# Editing an antibody against a Bacteroidota methyltransferase

The target is a type 11 methyltransferase from Bacteroidota, possibly just one domain of it. The binding site is a mostly helical surface with a short stretch of loop.

Target sequence: MKTVKIFKTNVRNYKDVANIVTSLLIIYPSYKINFDLADGDNILRIEANQCEIDTDQIMQYMVSIGYSCEGIE

The binder is an antibody Fv with a heavy chain (HC) and a light chain (LC).

Starting design: VH: QVQLVQSGAEVKKPGASVKVSCKASGYTNPFNFINWVRQATGQGLEWMGWIVPLNGRTGYAQKFQGRVTMTRNTSISTAYMELSSLRSEDTAVYYCARPGSPHSPFEFHYWGQGTTVTVSS VL: QSVLTQPPSVSAAPGQKVTISCSGSSSNIESYDVSWYQQLPGTAPKLLIYDDDKRPSGIPDRFSGSKSGTSATLGITGLQTGDEADYYCGTKLNSSTFEGVFGGGTKLTVL

Computed backbone of the complex, before any changes:
Amino acid sequence: MKTVKIFKTNVRNYKDVANIVTSLLIIYPSYKINFDLADGDNILRIEANQCEIDTDQIMQYMVSIGYSCEGIE
Amino acid sequence: QVQLVQSGAEVKKPGASVKVSCKASGYTNPFNFINWVRQATGQGLEWMGWIVPLNGRTGYAQKFQGRVTMTRNTSISTAYMELSSLRSEDTAVYYCARPGSPHSPFEFHYWGQGTTVTVSS
Amino acid sequence: QSVLTQPPSVSAAPGQKVTISCSGSSSNIESYDVSWYQQLPGTAPKLLIYDDDKRPSGIPDRFSGSKSGTSATLGITGLQTGDEADYYCGTKLNSSTFEGVFGGGTKLTVL
Repeated sequence: MKTVKIFKTNVRNYKDVANIVTSLLIIYPSYKINFDLADGDNILRIEANQCEIDTDQIMQYMVSIGYSCEGIE
Repeated sequence: QVQLVQSGAEVKKPGASVKVSCKASGYTNPFNFINWVRQATGQGLEWMGWIVPLNGRTGYAQKFQGRVTMTRNTSISTAYMELSSLRSEDTAVYYCARPGSPHSPFEFHYWGQGTTVTVSS
Repeated sequence: QSVLTQPPSVSAAPGQKVTISCSGSSSNIESYDVSWYQQLPGTAPKLLIYDDDKRPSGIPDRFSGSKSGTSATLGITGLQTGDEADYYCGTKLNSSTFEGVFGGGTKLTVL
């Protein structure tokens, strides 16, 4: 069973994306993590297979490194 | 500010193990990494591995795989590095190091004072 | 030997400028943030430069960092005798592993 969570963020450049994806994959190696900056909502998408996504920890991580992060469905 | 205080010097015989501690004080980010770096006398810095305090996950340099174990006790803000099957070439100063932010895990803003481990017969 | 290559030593007179290079590859230096460390004799390393070219609080602006392609450079101007130390670059080893790596180090002598 795949689960997907979507977050609206204020991450605006691809250097920050690379750093965030790298560090999150260390913490959560079973997640698939993508950003989409193209449409201005700066979307963080997390997919997990056969496990749950800890959305509160993801939001806490993003805030701890200085970004906004709000779950959308 | 974060301060990292390490355990005292150790003298060991070949084949023994050593466990070095690193206690953090001050504000810490639970998502941040603790790294271990060693330096033999007159040699350069050698990265050994990391541990994530939040969940205890680790990653080790290939050279140390099978001989190193990194652990932590979050209730006392302390990380540990244990190196087993010691040889004379493991004689070095062992440092813990911490990034300023978890998304830049190899930029070491904070360093412990170092722990000298001497392996001699 | 390290995958990041630094000259073993450099020297210059007080008041002069020196640069220290760190040569890597597209899988490390070119792709990831480079940091620089100063290690005075008998002490722990100290961060001088992070994120390629940024200085932590307390590091004077005569220390600078830059990166071009697969090579990073530490610049030190207004050399002082207290700058005699070993200097290391550091970054992520490559894209396929999650490991750190340091250059072999450069001994700076101020003559």

Binder residues are marked HC or LC, and numbering runs sequentially along each chain rather than following an antibody scheme. Every structure and binding outcome here is predicted, not measured.

## Candidate 1

Problem: HC His103 rests against target Asn19, Ile20 and Ile65. Does changing HC histidine 103 to tyrosine hurt binding?

Solution: Yes, it hurts predicted binding, and the edit is dropped. The candidate cannot be placed reliably on the target, perhaps because the longer ring crowds this spot.

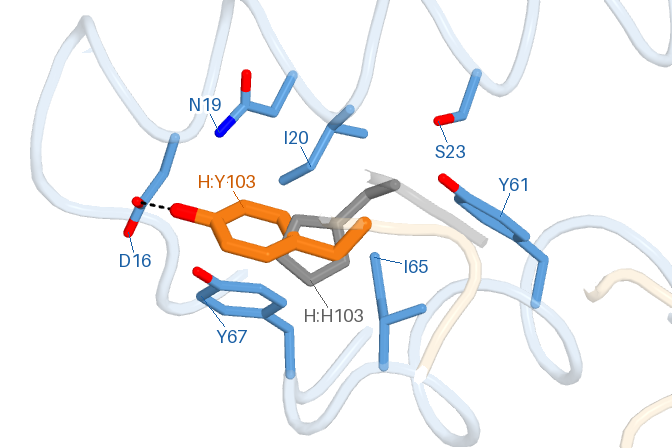
HC histidine 103 (gray) to tyrosine (orange), with target residues including Asn19, Ile20 and Ile65 in blue. Only one of the repeated predictions is pictured each time, with dashes for its possible hydrogen bonds; a bond that most other predictions lack is treated as absent in the text.

## Candidate 2

Problem: HC Phe33 lies against target Ser23 and Ile26. Does changing HC phenylalanine 33 to glutamate disrupt association with the target?

Solution: No, modelled association is about the same, and the starting design stays. The glutamate only grazes target Ile26, and HC Pro102 loses target Tyr61 and Ile65. New packing may compensate: HC Pro105 meets target Thr22 and Ser23, and LC Phe98 reaches target Leu25.

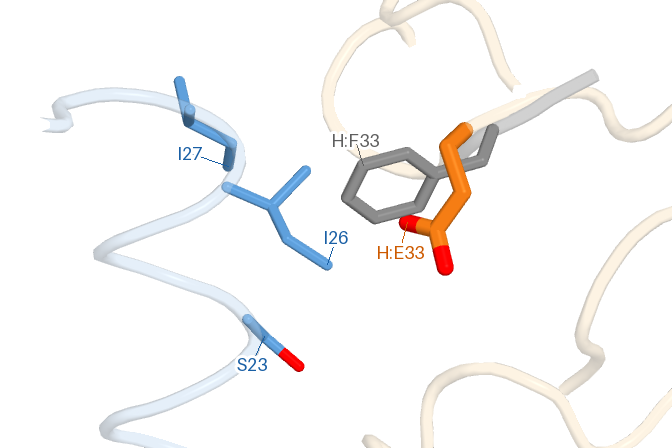
HC phenylalanine 33 to glutamate, with target Ser23, Ile26 and Ile27.

## Candidate 3

Problem: HC Phe31 nestles among target Ile27, Gln57, Gln60 and Tyr61. Does changing HC phenylalanine 31 to tyrosine cost us anything in binding?

Solution: Yes, much predicted binding is lost, so phenylalanine stays. No dependable bound structure emerges. Tyrosine adds only a hydroxyl, which suggests that this niche lacks the room or the hydrogen-bond partner for one.

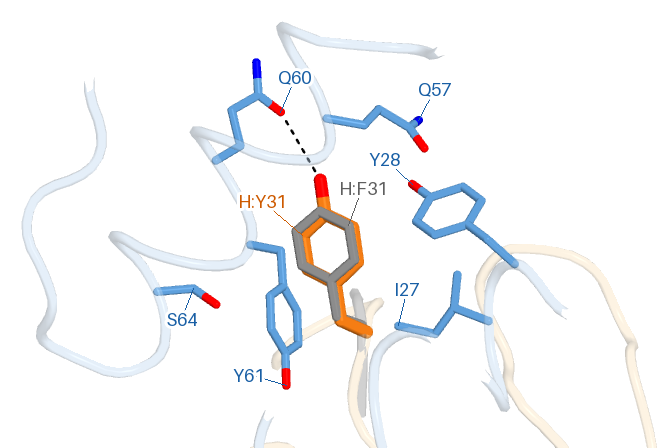
HC phenylalanine 31 to tyrosine, with target Ile27, Gln57, Gln60 and Tyr61.

## Candidate 4

Problem: HC Arg57 hydrogen-bonds to the backbone of target Ile26 and leans on target Pro29, while HC Pro102 contacts target Tyr61 and Ile65. Good or bad for binding: HC arginine 57 to phenylalanine with HC proline 102 to methionine?

Solution: Very bad, by prediction, and neither edit is kept. The binder's placement becomes uncertain. Phenylalanine cannot supply arginine's hydrogen bond, and methionine lacks proline's rigidity, so either or both could be responsible.

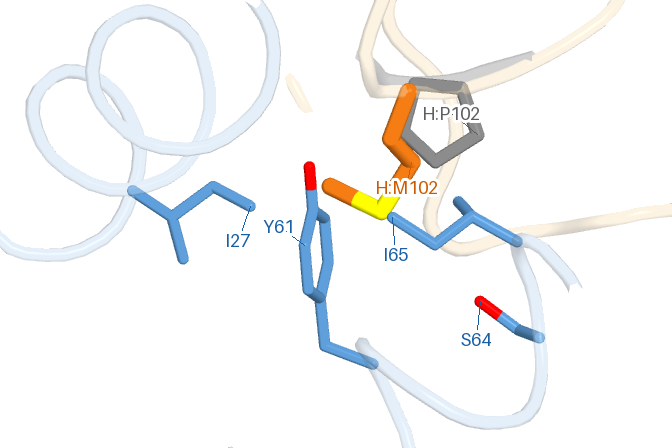
HC proline 102 to methionine, laid onto the earlier design's pose, with target Tyr61 and Ile65.

## Candidate 5

Problem: HC Phe31 and HC Pro102 both touch target Tyr61 and its neighbours. Does changing HC phenylalanine 31 to serine and HC proline 102 to asparagine make this a weaker binder?

Solution: Yes, it is predicted to be far weaker, and both edits are dropped. There is no trustworthy pose to inspect. Small polar side chains probably cover the patch around target Tyr61 poorly, though the two effects cannot be separated.

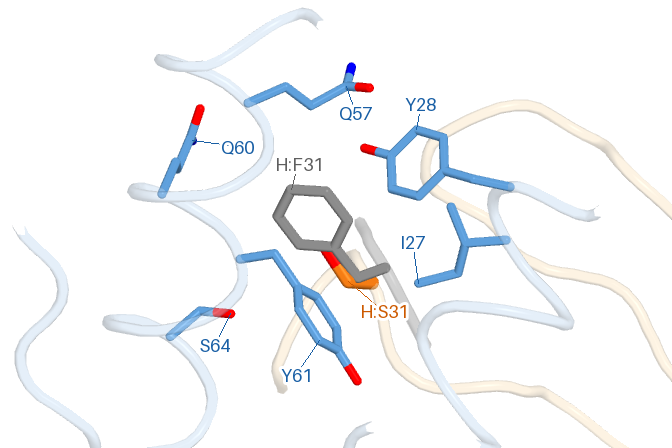
HC phenylalanine 31 to serine, with target Ile27, Gln57, Gln60 and Tyr61.

## Candidate 6

Problem: HC Val52 brushes target Ile26 and Ile27. We need a binder at least as good as the best design so far. Does changing HC valine 52 to phenylalanine clear that bar?

Solution: No, its computed binding falls far short, and valine stays. The complex is poorly defined, possibly because a large ring cannot fit the gap that holds valine.

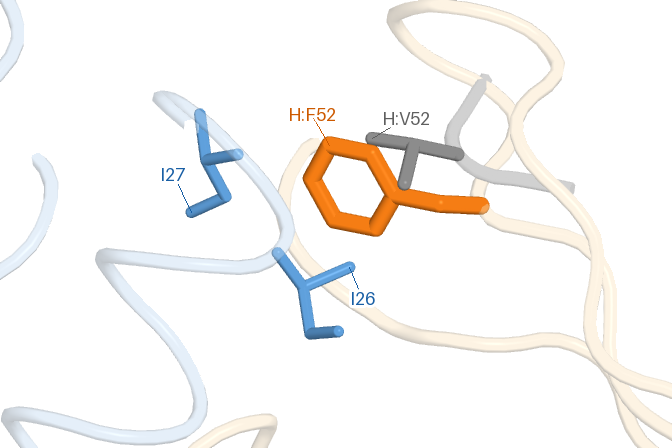
HC valine 52 to phenylalanine, with target Ile26 and Ile27.

## Candidate 7

Problem: LC Lys92, in the third LC binding loop, lightly touches target Thr22. Does changing LC lysine 92 to histidine hurt binding?

Solution: No, it is predicted to help, and this becomes the best design so far. The histidine just grazes target Asn19, while HC Phe33 gains packing against target Ile27. Such faint direct contact explains little, so the benefit may be indirect.

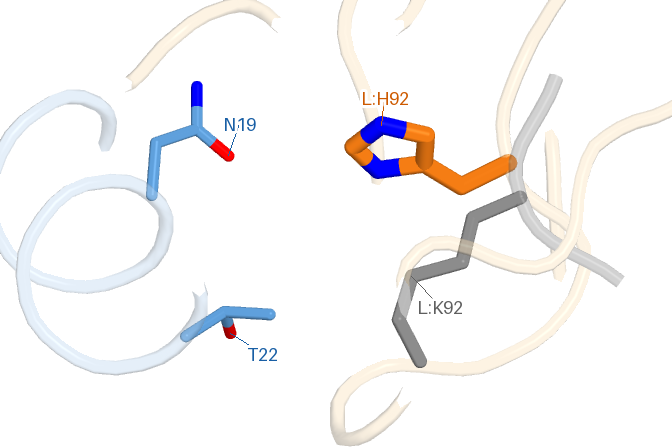
LC lysine 92 to histidine, with target Asn19 and Thr22.

## Candidate 8

Problem: In the second HC binding loop, HC Val52 skims target Ile26 and Ile27, and HC Arg57 holds the target's Ile26 backbone and Pro29. Does changing HC valine 52 to glycine and HC arginine 57 to tryptophan disrupt association?

Solution: Yes, predicted association is severely disrupted, and both edits are discarded. No reliable arrangement emerges. Glycine may loosen the loop, and tryptophan may fail to reproduce arginine's hydrogen bond, but neither can be singled out.

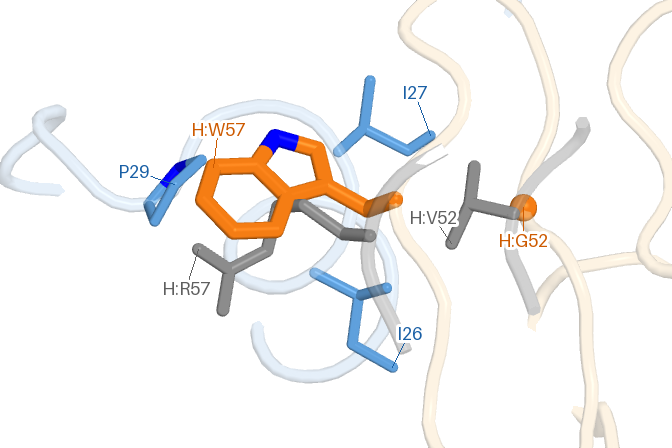
HC valine 52 to glycine and HC arginine 57 to tryptophan, with target Ile26, Ile27 and Pro29.

## Candidate 9

Problem: HC His103 contacts target Asn19, Ile20 and Ile65, now with a backbone hydrogen bond to that asparagine. LC Phe98 covers target Thr22, Ser23 and Ile26. Does changing HC histidine 103 to aspartate and LC phenylalanine 98 to asparagine cost us any binding?

Solution: No, it gains predicted binding, and both edits carry forward. HC Asp103 still packs against target Asn19 and Ile65, LC Asn98 retains target Ile26, and HC Val52 settles onto target Ile27. The smaller side chains give up contacts but may let the binder seat better. The credit belongs to the pair.

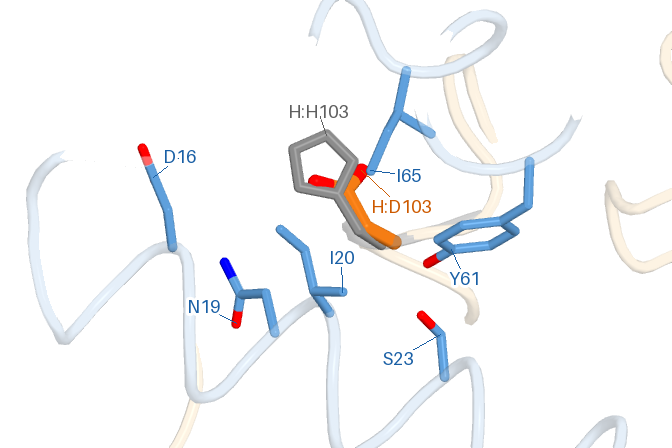
HC histidine 103 to aspartate, with target Asn19, Ile20 and Ile65.

## Candidate 10

Problem: In the best design so far, HC Phe33 rests on target Ile26. Good or bad for binding: HC phenylalanine 33 to leucine?

Solution: Good, according to the prediction, and the edit is kept. Leucine meets the same target isoleucine, so the contacts do not explain the gain. Since glutamate is tolerated here in the starting design, the ring seems dispensable, and leucine may simply fit more comfortably.

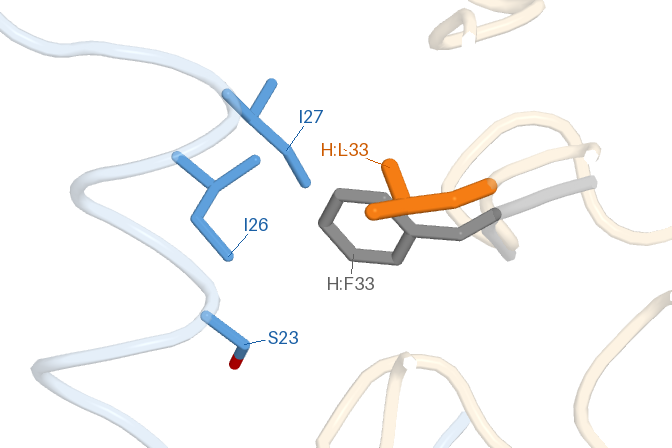
HC phenylalanine 33 to leucine, with target Ser23, Ile26 and Ile27.

## Candidate 11

Problem: HC Gly100, in the third HC binding loop, makes no lasting contact with the target. Does changing HC glycine 100 to lysine make this a weaker binder?

Solution: No, computed binding is essentially unchanged, and the edit is not adopted. Lysine finds no consistent partner either, which probably explains why its charge matters little.

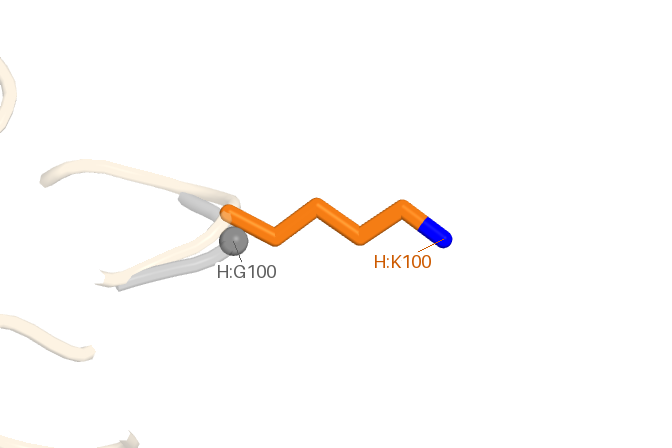
HC glycine 100 to lysine, with no target residue near enough to draw.

## Candidate 12

Problem: LC Tyr32 grazes target Thr22. We need a binder that at least equals the best design so far. Does changing LC tyrosine 32 to proline clear that bar?

Solution: Yes, it roughly matches it in predicted binding, though it does not replace it. Proline has no steady contact with the target, suggesting that the ring's light touch contributes little.

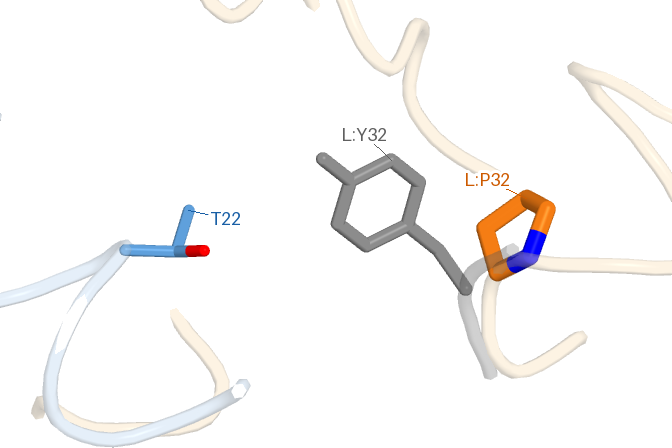
LC tyrosine 32 to proline, with target Thr22.

## Candidate 13

Problem: HC Leu54 lies against target Gln57, and LC Tyr32 brushes target Thr22. Does changing HC leucine 54 to glutamine and LC tyrosine 32 to phenylalanine hurt binding?

Solution: No, modelled binding is essentially unchanged, and neither edit carries forward. HC Gln54 keeps the packing and adds a hydrogen bond to target Gln57, while LC Phe32 still skims target Thr22. The new bond may only repay the cost of taking water away from the amides.

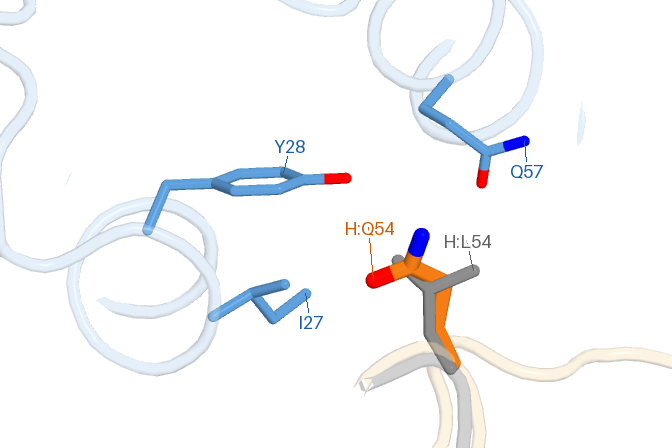
HC leucine 54 to glutamine, with target Ile27, Tyr28 and Gln57.

## Candidate 14

Problem: HC Trp50 presses against target Ile26. Does changing HC tryptophan 50 to leucine disrupt association?

Solution: Yes, computed association is badly disrupted, so tryptophan stays. Leucine still reaches target Ile26, and HC Pro105 now does too, so the contacts leave the loss unexplained. The broad indole may fill space or brace nearby loops in a way leucine cannot.

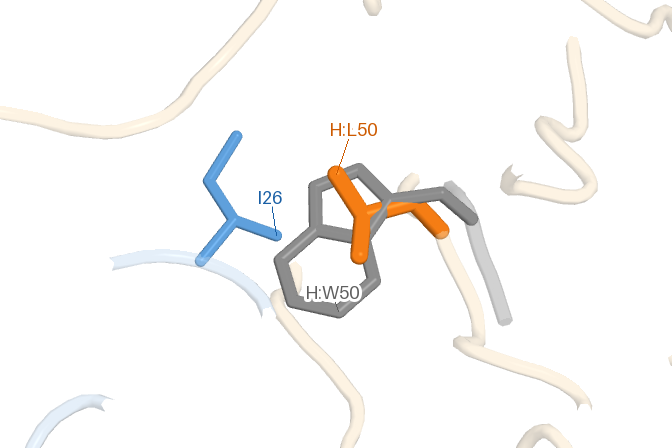
HC tryptophan 50 to leucine, with target Ile26.

## Candidate 15

Problem: HC Arg57 still hydrogen-bonds to the target's Ile26 backbone and lies along target Pro29. Does changing HC arginine 57 to serine cost us anything in binding?

Solution: Yes, a great deal of predicted binding is lost, and the edit is dropped. Serine loses both interactions and only grazes target Ile27. It is probably too short to reach arginine's partners.

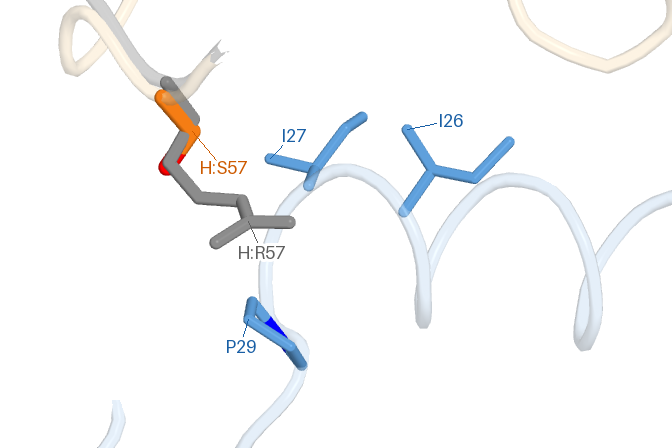
HC arginine 57 to serine, with target Ile26, Ile27 and Pro29.

## Candidate 16

Problem: HC Ser101 lightly touches target Ile65, and HC Phe106 brushes target Ile26. Good or bad for binding: HC serine 101 to tryptophan with HC phenylalanine 106 to leucine?

Solution: Bad, by a wide predicted margin, and neither edit is kept. The bound position is unclear. Tryptophan could crowd the interface, or leucine could leave the third HC loop less supported.

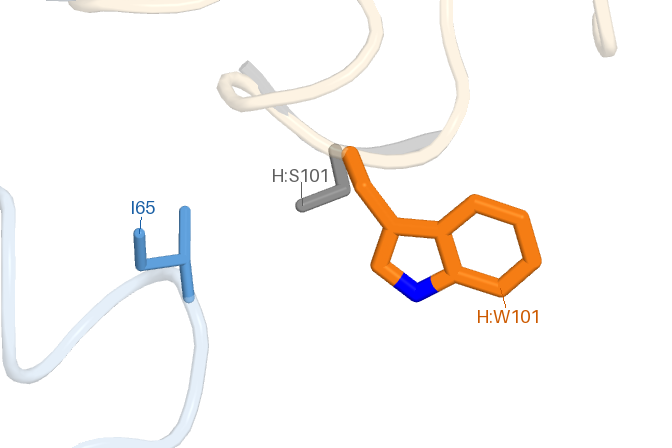
HC serine 101 to tryptophan, with target Ile65.

## The final design and what the target wants

The best design overall is candidate 10, predicted to bind far better than the start. It carries LC lysine 92 to histidine, HC histidine 103 to aspartate, LC phenylalanine 98 to asparagine and HC phenylalanine 33 to leucine.

Final design: VH: QVQLVQSGAEVKKPGASVKVSCKASGYTNPFNLINWVRQATGQGLEWMGWIVPLNGRTGYAQKFQGRVTMTRNTSISTAYMELSSLRSEDTAVYYCARPGSPDSPFEFHYWGQGTTVTVSS VL: QSVLTQPPSVSAAPGQKVTISCSGSSSNIESYDVSWYQQLPGTAPKLLIYDDDKRPSGIPDRFSGSKSGTSATLGITGLQTGDEADYYCGTHLNSSTNEGVFGGGTKLTVL

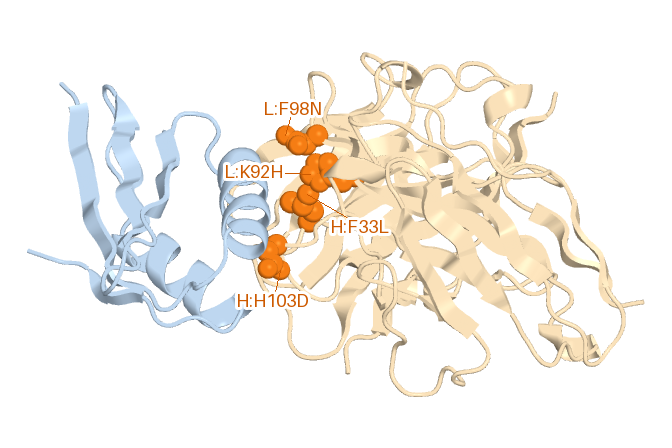
The final complex, with the target pale blue, the binder pale orange and side chains that differ from the start as orange spheres.

The predictions favor closely fitted, largely nonpolar cover over target Ile26, Ile27, Tyr61 and Ile65. That means a plain aromatic ring at HC Phe31, a broad one at HC Trp50 and aliphatic side chains at HC Leu33 and HC Val52. HC Pro102 also covers this patch, though it is never edited alone.

Around that core, the predictions favor a long hydrogen-bond donor at HC Arg57, reaching the backbone of target Ile26. The final model also has hydrogen bonds from HC Asn55 to the target's Ile27 backbone and from HC Asn29 to target Ser64, plus salt bridges from LC Asp33 and LC Asp51 to target Lys15, although no edit tests these. LC His92 is favored, as are the small polar HC Asp103 and LC Asn98 taken together, while HC position 100 and LC position 32 appear tolerant.

The predictions argue against adding a hydroxyl at HC position 31, adding bulk at HC positions 52 or 103, and shortening the side chains at HC positions 50 or 57.